# Reading the interface between a minibinder and an Mth938-like protein

The target is a bacterial Mth938-like domain-containing protein, possibly represented by just one domain: MATLELDENQAGYQIRAFKPGLIQVNDITFTQSIIISPDQLIENWAPQTAAALSAHALQLAVALKPDILLIGTGATHVFLPVEIYGELINQGIGVEIMDTSAACRTYNVLSAENRRVVAALIIQ

The starting binder has 65 residues: SAREAFKRELSAAVRELAKPNLSPLFSLEELRTGQEVYKKYLGPVRFSDMLAVVFEVKREEIAAQ

In silico complex, binder last:
């Protein structure tokens, strides 16, 4: 797992394409799940399917200090056990849960706003 | 409307859960109940709409004390 960063002279991370098994961010293609914000990207995020998600795995996204956390559940929308996200809601994080394609589109729209968006994207 | 039916059903379910143990924090039981109602209205209703209804119901119950 590695963290990529953009310097202040670069445009923010934008998601160019998604299909199950592949996410393109700017000019880089990822084949594993990622966590993304406008200036930081965590590659090789461990959960590759929604069934592998845990509250612990989401702590990496919390470390990026989201105002809004988008959780992309993969190829289809998956209803997560409430234990996975409940504490985050009580910390005041604006949690949204949707399939990964919708999360990618929502991330691109929100990434330019004053509120900090982080997207935790399950690739499968 | 589907949104009105959702709000009515969810508000009723959450209000009964919140009364005995009012708290500004969401309980797992409230979230679980909210998610079950939200499943019935997937499409016209978003996940954040479910959270907003739960929050509003709890705010109303706290104010009524």
């Amino acid at each position: 797992m590695a963290t990529l960063e953009l310097d202040e002279n670069q445009a923010g991370y934008q998601i160019r394409a998604f299909k199950p098994g592949l996410i393109q961010v700017n000019d880089i293609t990822f084949t594993q799940s990622i966590i993304i914000s406008p200036d930081q990207l965590i590659e090789n995020w461990a959960p590759q399917t929604a069934a592998a998600l845990s509250a612990h795995a989401l702590q990496l996204a919390v470390a990026l200090k989201p105002d809004i956390l988008l959780i992309g559940t993969g190829a289809t929308h998956v209803f997560l056990p409430v234990e996975i996200y409940g504490e985050l809601i009580n910390q005041g994080i604006g949690v949204e849960i949707m399939d990964t394609s919708a999360a990618c589109r929502t991330y691109n729209v929100l990434s330019a706003e004053n509120r900090r968006v982080v997207a935790a994207l399950i690739i499968q | 409307s589907a949104r009105e039916a959702f709000k009515r059903e969810l508000s009723a379910a959450v209000r009964e859960l919140a009364k005995p143990n009012l708290s500004p924090l969401f309980s797992l039981e409230e979230l679980r109940t909210g998610q079950e109602v939200y499943k019935k209205y997937l499409g016209p209703v978003r996940f954040s709409d479910m959270l907003a209804v739960v929050f509003e119901v709890k705010r109303e119950e706290i104010a009524a004390q």

The site combines three parts of the target: a loop carrying H77, F79 and L80, a helical stretch presenting V82, E83, Y85, G86, I89 and N90, and a strand formed by V95, E96 and I97. The binder lays helix 2 along the target's F79 to E83, reaches I89 and N90 with the preceding loop, and brings helix 3 against Y85, I89 and the strand.

All structures and binding effects described here are computed, not measured. Each variant is compared with its parent, the best design up to that point.

## 1. F26->W and Y38->D

Together, F26->W and Y38->D are expected to hurt badly. In the parent, the binder's F26 rests on the target's I89 and hydrogen-bonds to N90 through its backbone, while Y38 lies against the target's F79. The variant cannot be placed with confidence. Tryptophan may crowd the loop, and aspartate trades an aromatic surface for a charge, but their effects cannot be separated.

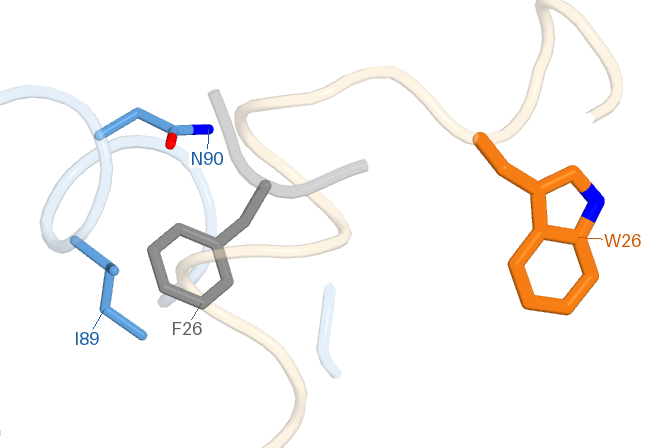
F26->W laid onto the parent's pose near I89 and N90, with the old side chain gray, the new one orange and target residues blue. Only one of the repeated predictions is pictured each time, with dashes for its possible hydrogen bonds; a bond that most other predictions lack is treated as absent in the text.

## 2. F47->H

F47->H is predicted to diminish binding sharply. From helix 3, the binder's F47 covers the target's Y85, V95 and I97. Histidine still touches Y85 and hydrogen-bonds to it and to the V95 backbone, but stops packing on V95 and I97. The binder's Q35 also picks up the target's V82. The new polar contacts apparently cannot repay the lost hydrophobic burial.

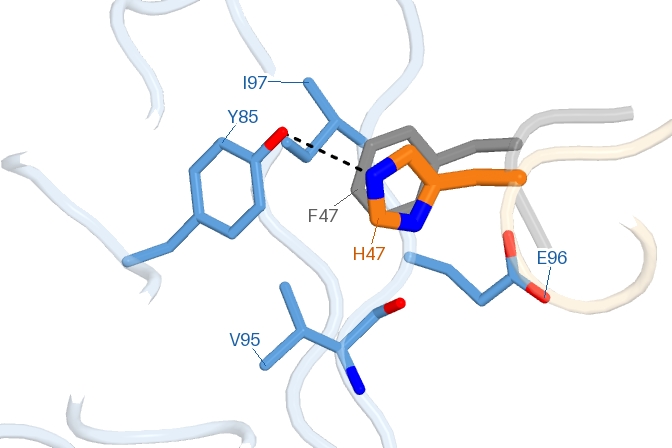
F47->H with the target's Y85, V95, E96 and I97.

## 3. R32->L

The R32->L variant is expected to be a much weaker binder. Arginine, on helix 2, does double duty, packing against the target's V82 and forming a salt bridge with E83. With leucine, no reliable binding mode emerges. It offers a nonpolar surface but no charge, so the missing ion pair is a plausible cause.

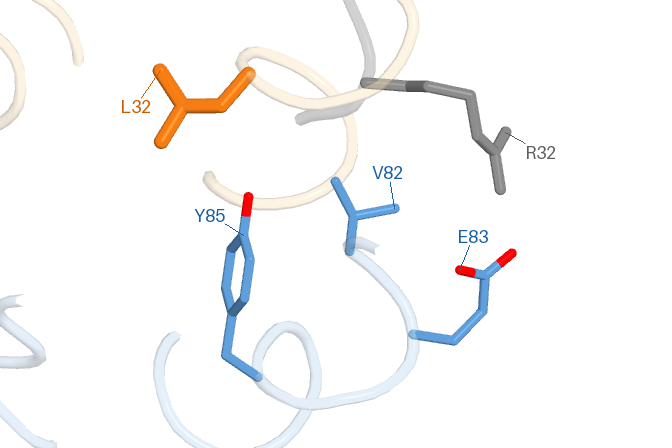
R32->L superimposed on the parent's pose beside the target's V82, E83 and Y85.

## 4. F26->Y and Y38->A

Combining F26->Y with Y38->A gives a design that ranks far worse. Tyrosine in the binder's loop preserves the packing on the target's I89 and the backbone hydrogen bond to N90. Alanine at 38, however, no longer reaches the target's F79. That makes the truncation the likelier culprit, although the added hydroxyl at 26 could carry its own cost.

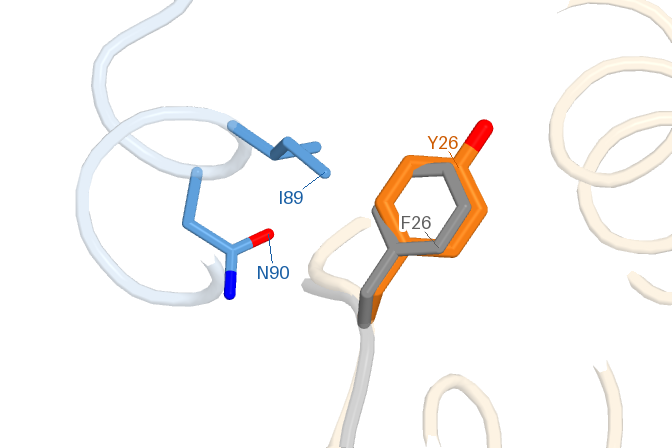
F26->Y next to the target's I89 and N90.

## 5. Y38->K and F47->W

Y38->K with F47->W is predicted to diminish binding greatly. These replacements alter the binder's ring against the target's F79 and its ring over Y85, V95 and I97, and the resulting pose is uncertain. Lysine lacks a flat aromatic face, and tryptophan may be too broad for the space phenylalanine occupies. Either could be responsible.

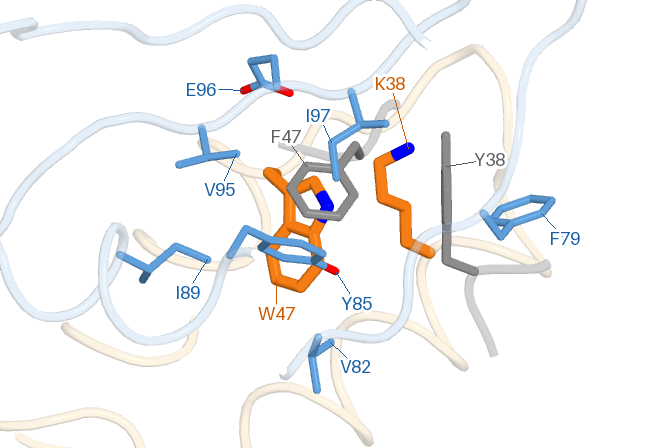
F47->W and Y38->K with the target's F79, V82, Y85, I89, V95, E96 and I97.

## 6. L25->T

L25->T ranks worse than the parent. This binder loop position packs on the target's N90 with either side chain, so the contacts do not explain the decline. Threonine is shorter and branches next to the backbone, which might give poorer coverage or shift the loop's preferred shape.

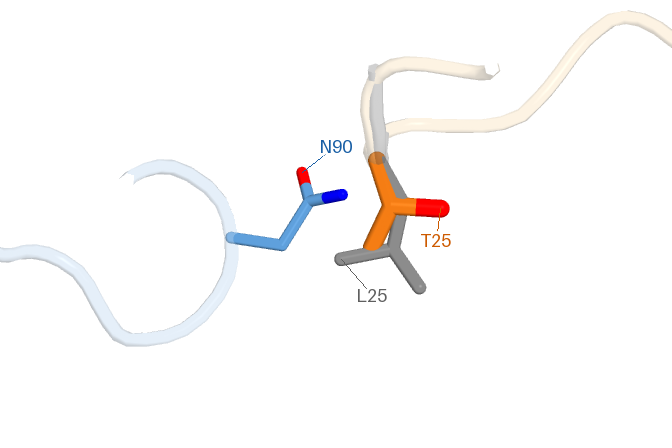
L25->T beside the target's N90.

## 7. L31->F and K39->R

The variant carrying L31->F and K39->R is expected to be a far weaker binder. Both positions lie on helix 2, where L31 meets the target's V82 and K39 lies against F79. No dependable complex is modelled afterward. Arginine keeps the charge of lysine, so crowding by the new phenyl ring is a tempting explanation, but neither replacement is tested alone.

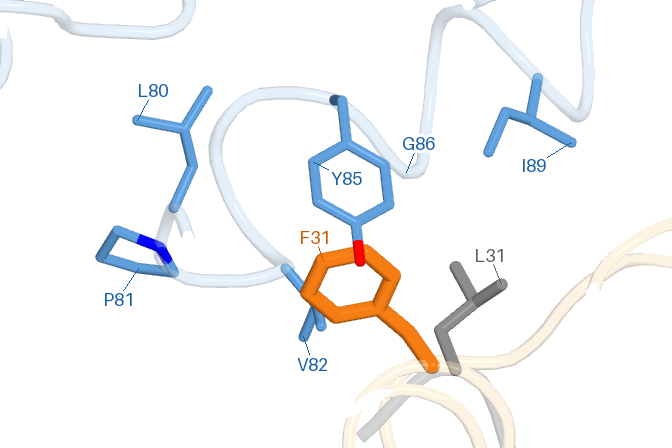
L31->F overlaid on the parent's pose among the target's L80, P81, V82, Y85, G86 and I89.

## 8. R32->D and F47->H

Pairing R32->D with F47->H is expected to hurt severely. The variant has no well-defined pose. Aspartate puts a negative charge where arginine paired with the target's E83, and histidine replaces the ring covering Y85, V95 and I97. Repulsion is plausible, but F47->H already ranks far worse alone, so this says little more about position 32.

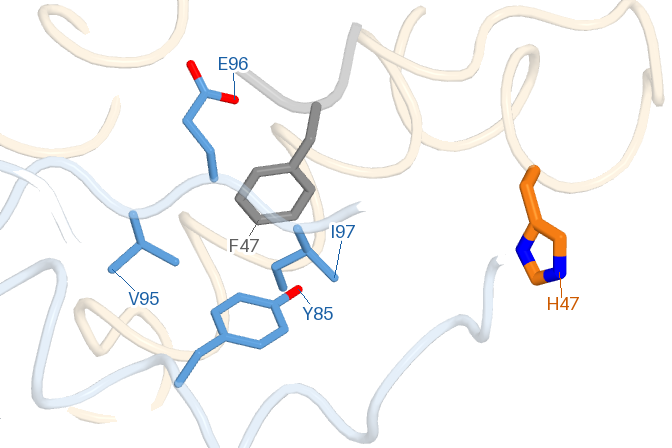
F47->H placed on the parent's pose with the target's Y85, V95, E96 and I97.

## 9. Q35->M

Q35->M ranks far worse. The binder's glutamine, in the middle of helix 2, packs on the target's F79 and hydrogen-bonds to the L80 backbone and to Y85. Methionine is similar in size but has no amide to make those bonds. The binder adopts a different pose, in which M35 has no consistent contact with the target. The amide probably helps fix the helix in register.

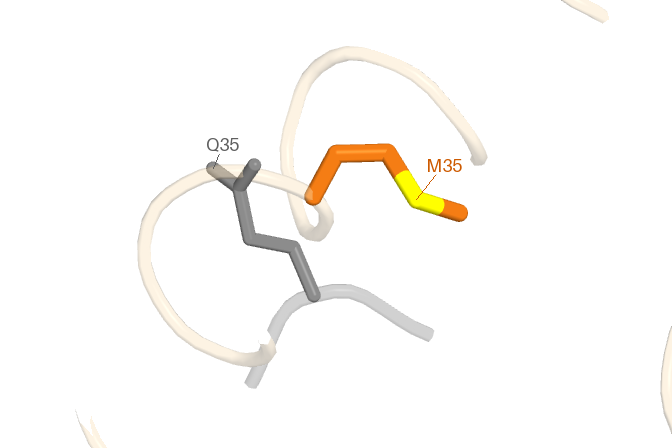
Q35->M with the old binder laid onto the new pose, and no target residue near enough to draw.

## 10. L28->K

L28->K leaves predicted binding essentially unchanged. Leucine, early in helix 2, touches the target's V82 and E83. Lysine keeps V82, presumably through its aliphatic stem, but loses E83 and forms no salt bridge with it. Elsewhere, the binder's Y38 gains contact with the target's H77. The position seems tolerant, but with no advantage the replacement is not kept.

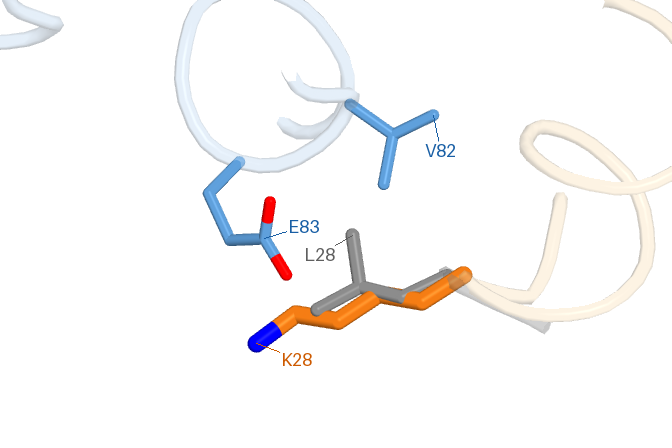
L28->K near the target's V82 and E83.

## 11. Y38->I

On its own, Y38->I is predicted to diminish binding substantially. Isoleucine still packs on the target's F79, as tyrosine does, so simply touching that ring is not enough. A broad aromatic face probably fits it better than a short branched chain, which also suits a helix less well. This agrees with the earlier paired variants that remove Y38.

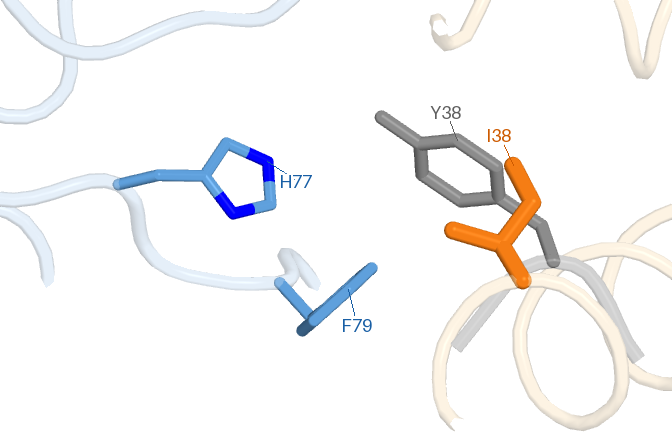
Y38->I alongside the target's H77 and F79.

## 12. P20->A

P20->A is expected to help, and the variant becomes the parent. Neither proline nor alanine at this helix 1 position makes a lasting contact with the target, so any benefit is presumably indirect. Alanine restores a backbone NH and favors helical geometry, which may steady the helix or let the following loop settle.

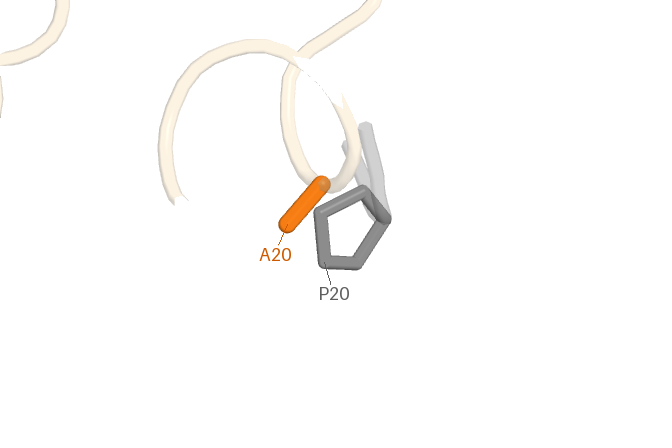
P20->A, with no target residue close enough to be shown.

## 13. L25->E and L42->A

Introducing L25->E and L42->A together is predicted to boost binding, and both are carried forward. Glutamate keeps the packing on the target's N90. In the loop after helix 2, the current parent's L42 touches the target's H77 and F79, whereas alanine touches only F79.

Other binder residues adjust: Y38 gains the target's H77, Q35 shifts its packing from F79 to Y85, and the F47 backbone hydrogen-bonds to E96. A smaller residue at 42 may let the binder seat differently, though the gain cannot be assigned to either replacement.

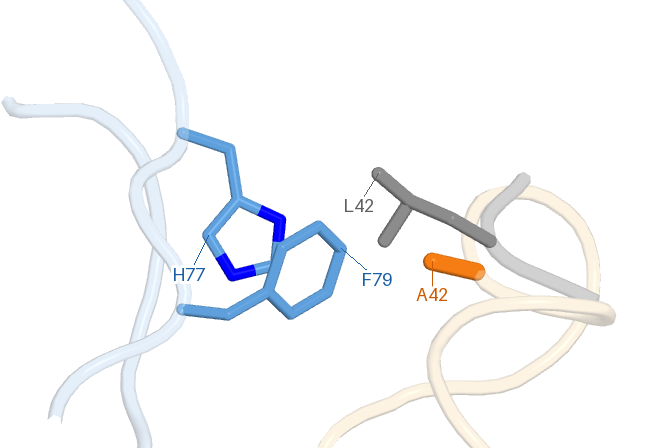
L42->A facing the target's H77 and F79.

## 14. L31->A and Y38->L

With L31->A and Y38->L, the design is expected to be a much weaker binder. The parent's L31 packs on the target's V82, and its Y38 on H77 and F79. Shrinking both probably strips too much surface from helix 2, and the pose becomes unreliable. Since losing tyrosine is costly even alone, the share due to position 31 remains unknown.

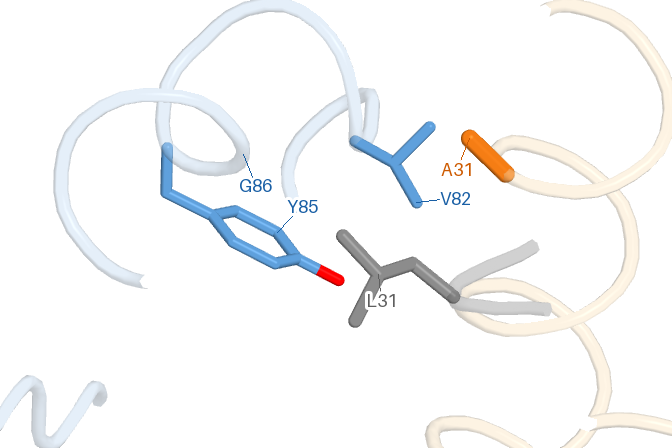
L31->A mapped onto the parent's pose near the target's V82, Y85 and G86.

## 15. E25->P

E25->P is expected to hurt considerably. Glutamate packs on the target's N90, which proline only grazes. The losses spread: the binder's L28 leaves the target's E83, and the backbones of F47 and S48 lose their hydrogen bonds to E96. Proline's constrained backbone may reshape the loop and tilt the whole binder.

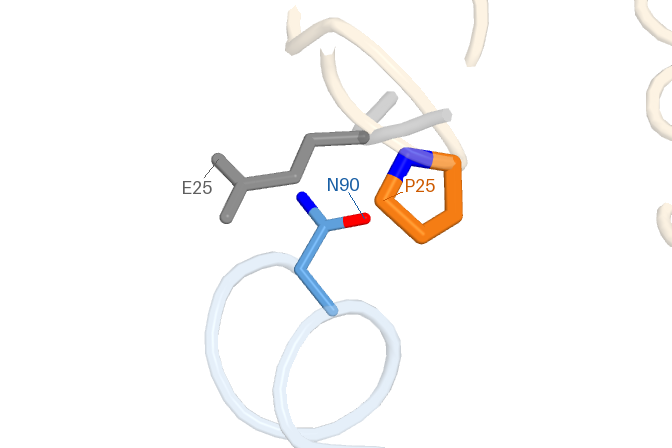
E25->P next to the target's N90.

## 16. K7->R and V54->M

The combination of K7->R and V54->M ranks better and becomes the parent. Position 7 on helix 1 and position 54 on helix 3 have no persistent target contact before or after. However, the binder's F55 now packs on the target's I89. Methionine next door might reposition it, and both new residues favor helices, but the variant does not show which matters.

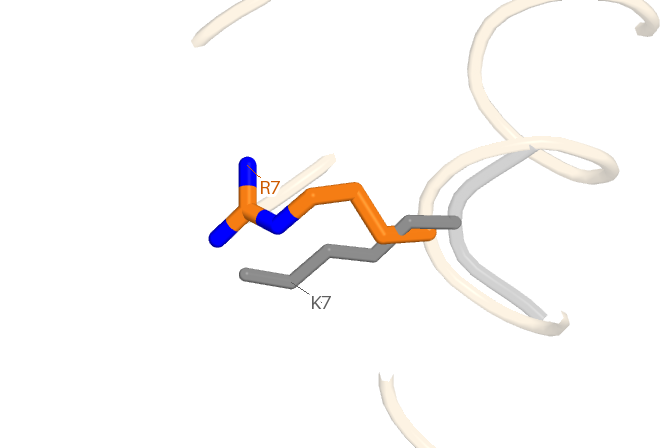
K7->R, with no target residue within drawing distance.

## 17. E25->R and R46->L

E25->R with R46->L ranks about level with the parent and is not retained. Arginine at 25 keeps the packing on the target's N90, adds a hydrogen bond to its backbone and forms a salt bridge with E87. The binder's L31 also gains the target's G86. Meanwhile, R46 only brushes the target's E96, its leucine replacement makes no regular contact, and the binder's S48 stops hydrogen-bonding to E96. Gains at one end may offset losses at the other.

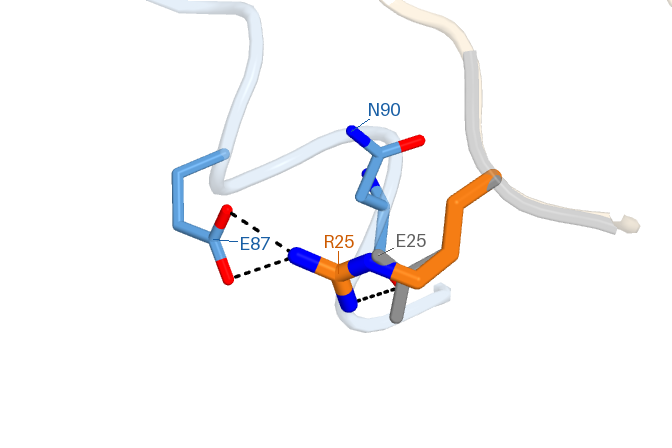
E25->R with the target's E87 and N90.

## The resulting design and what the target favors

The best design is variant 16, which carries K7->R, P20->A, L25->E, L42->A and V54->M. It ranks far better than the start, and its interface is predicted with confidence.

Its sequence is: SAREAFRRELSAAVRELAKANLSPEFSLEELRTGQEVYKKYAGPVRFSDMLAVMFEVKREEIAAQ

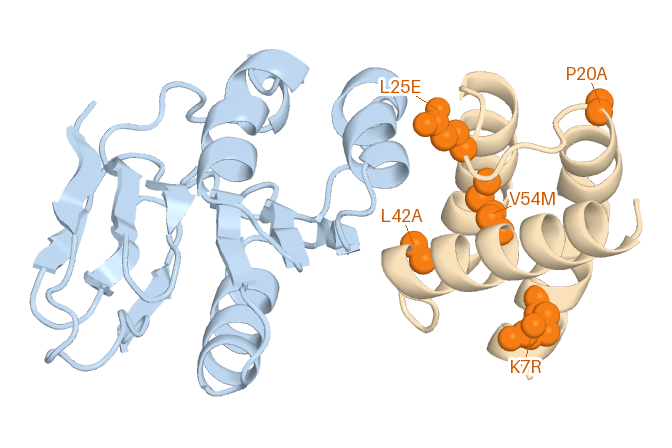
The final complex, with the target pale blue, the binder pale orange and side chains that differ from the start as orange spheres.

The predictions favor keeping the central contacts, with the clearest evidence at four binder positions. R32 supplies a long, positive side chain for the target's V82 and E83. Q35 offers an amide to the L80 backbone and Y85. Y38 presents an aromatic face to H77 and F79, and F47 covers Y85, V95 and I97 with a nonpolar ring.

Around them, the binder's F26, L51 and F55 pack on the target's I89, L31 on V82 and K39 on F79, while S48 hydrogen-bonds to E96. These are reasonable to preserve, though none is tested individually.

The edges allow more freedom. Binder position 28 accepts leucine or lysine, and alanine at 42 is compatible with improved predicted binding. Position 25 appears to suit longer side chains, including either charge in the combinations tried, better than threonine or proline. Helix-friendly replacements away from the interface are also worth exploring.

The predictions argue against removing the charge at 32, the amide at 35 or the ring at 38, making 47 polar, or putting proline at 25. They favor leaving that center intact and refining the residues around it.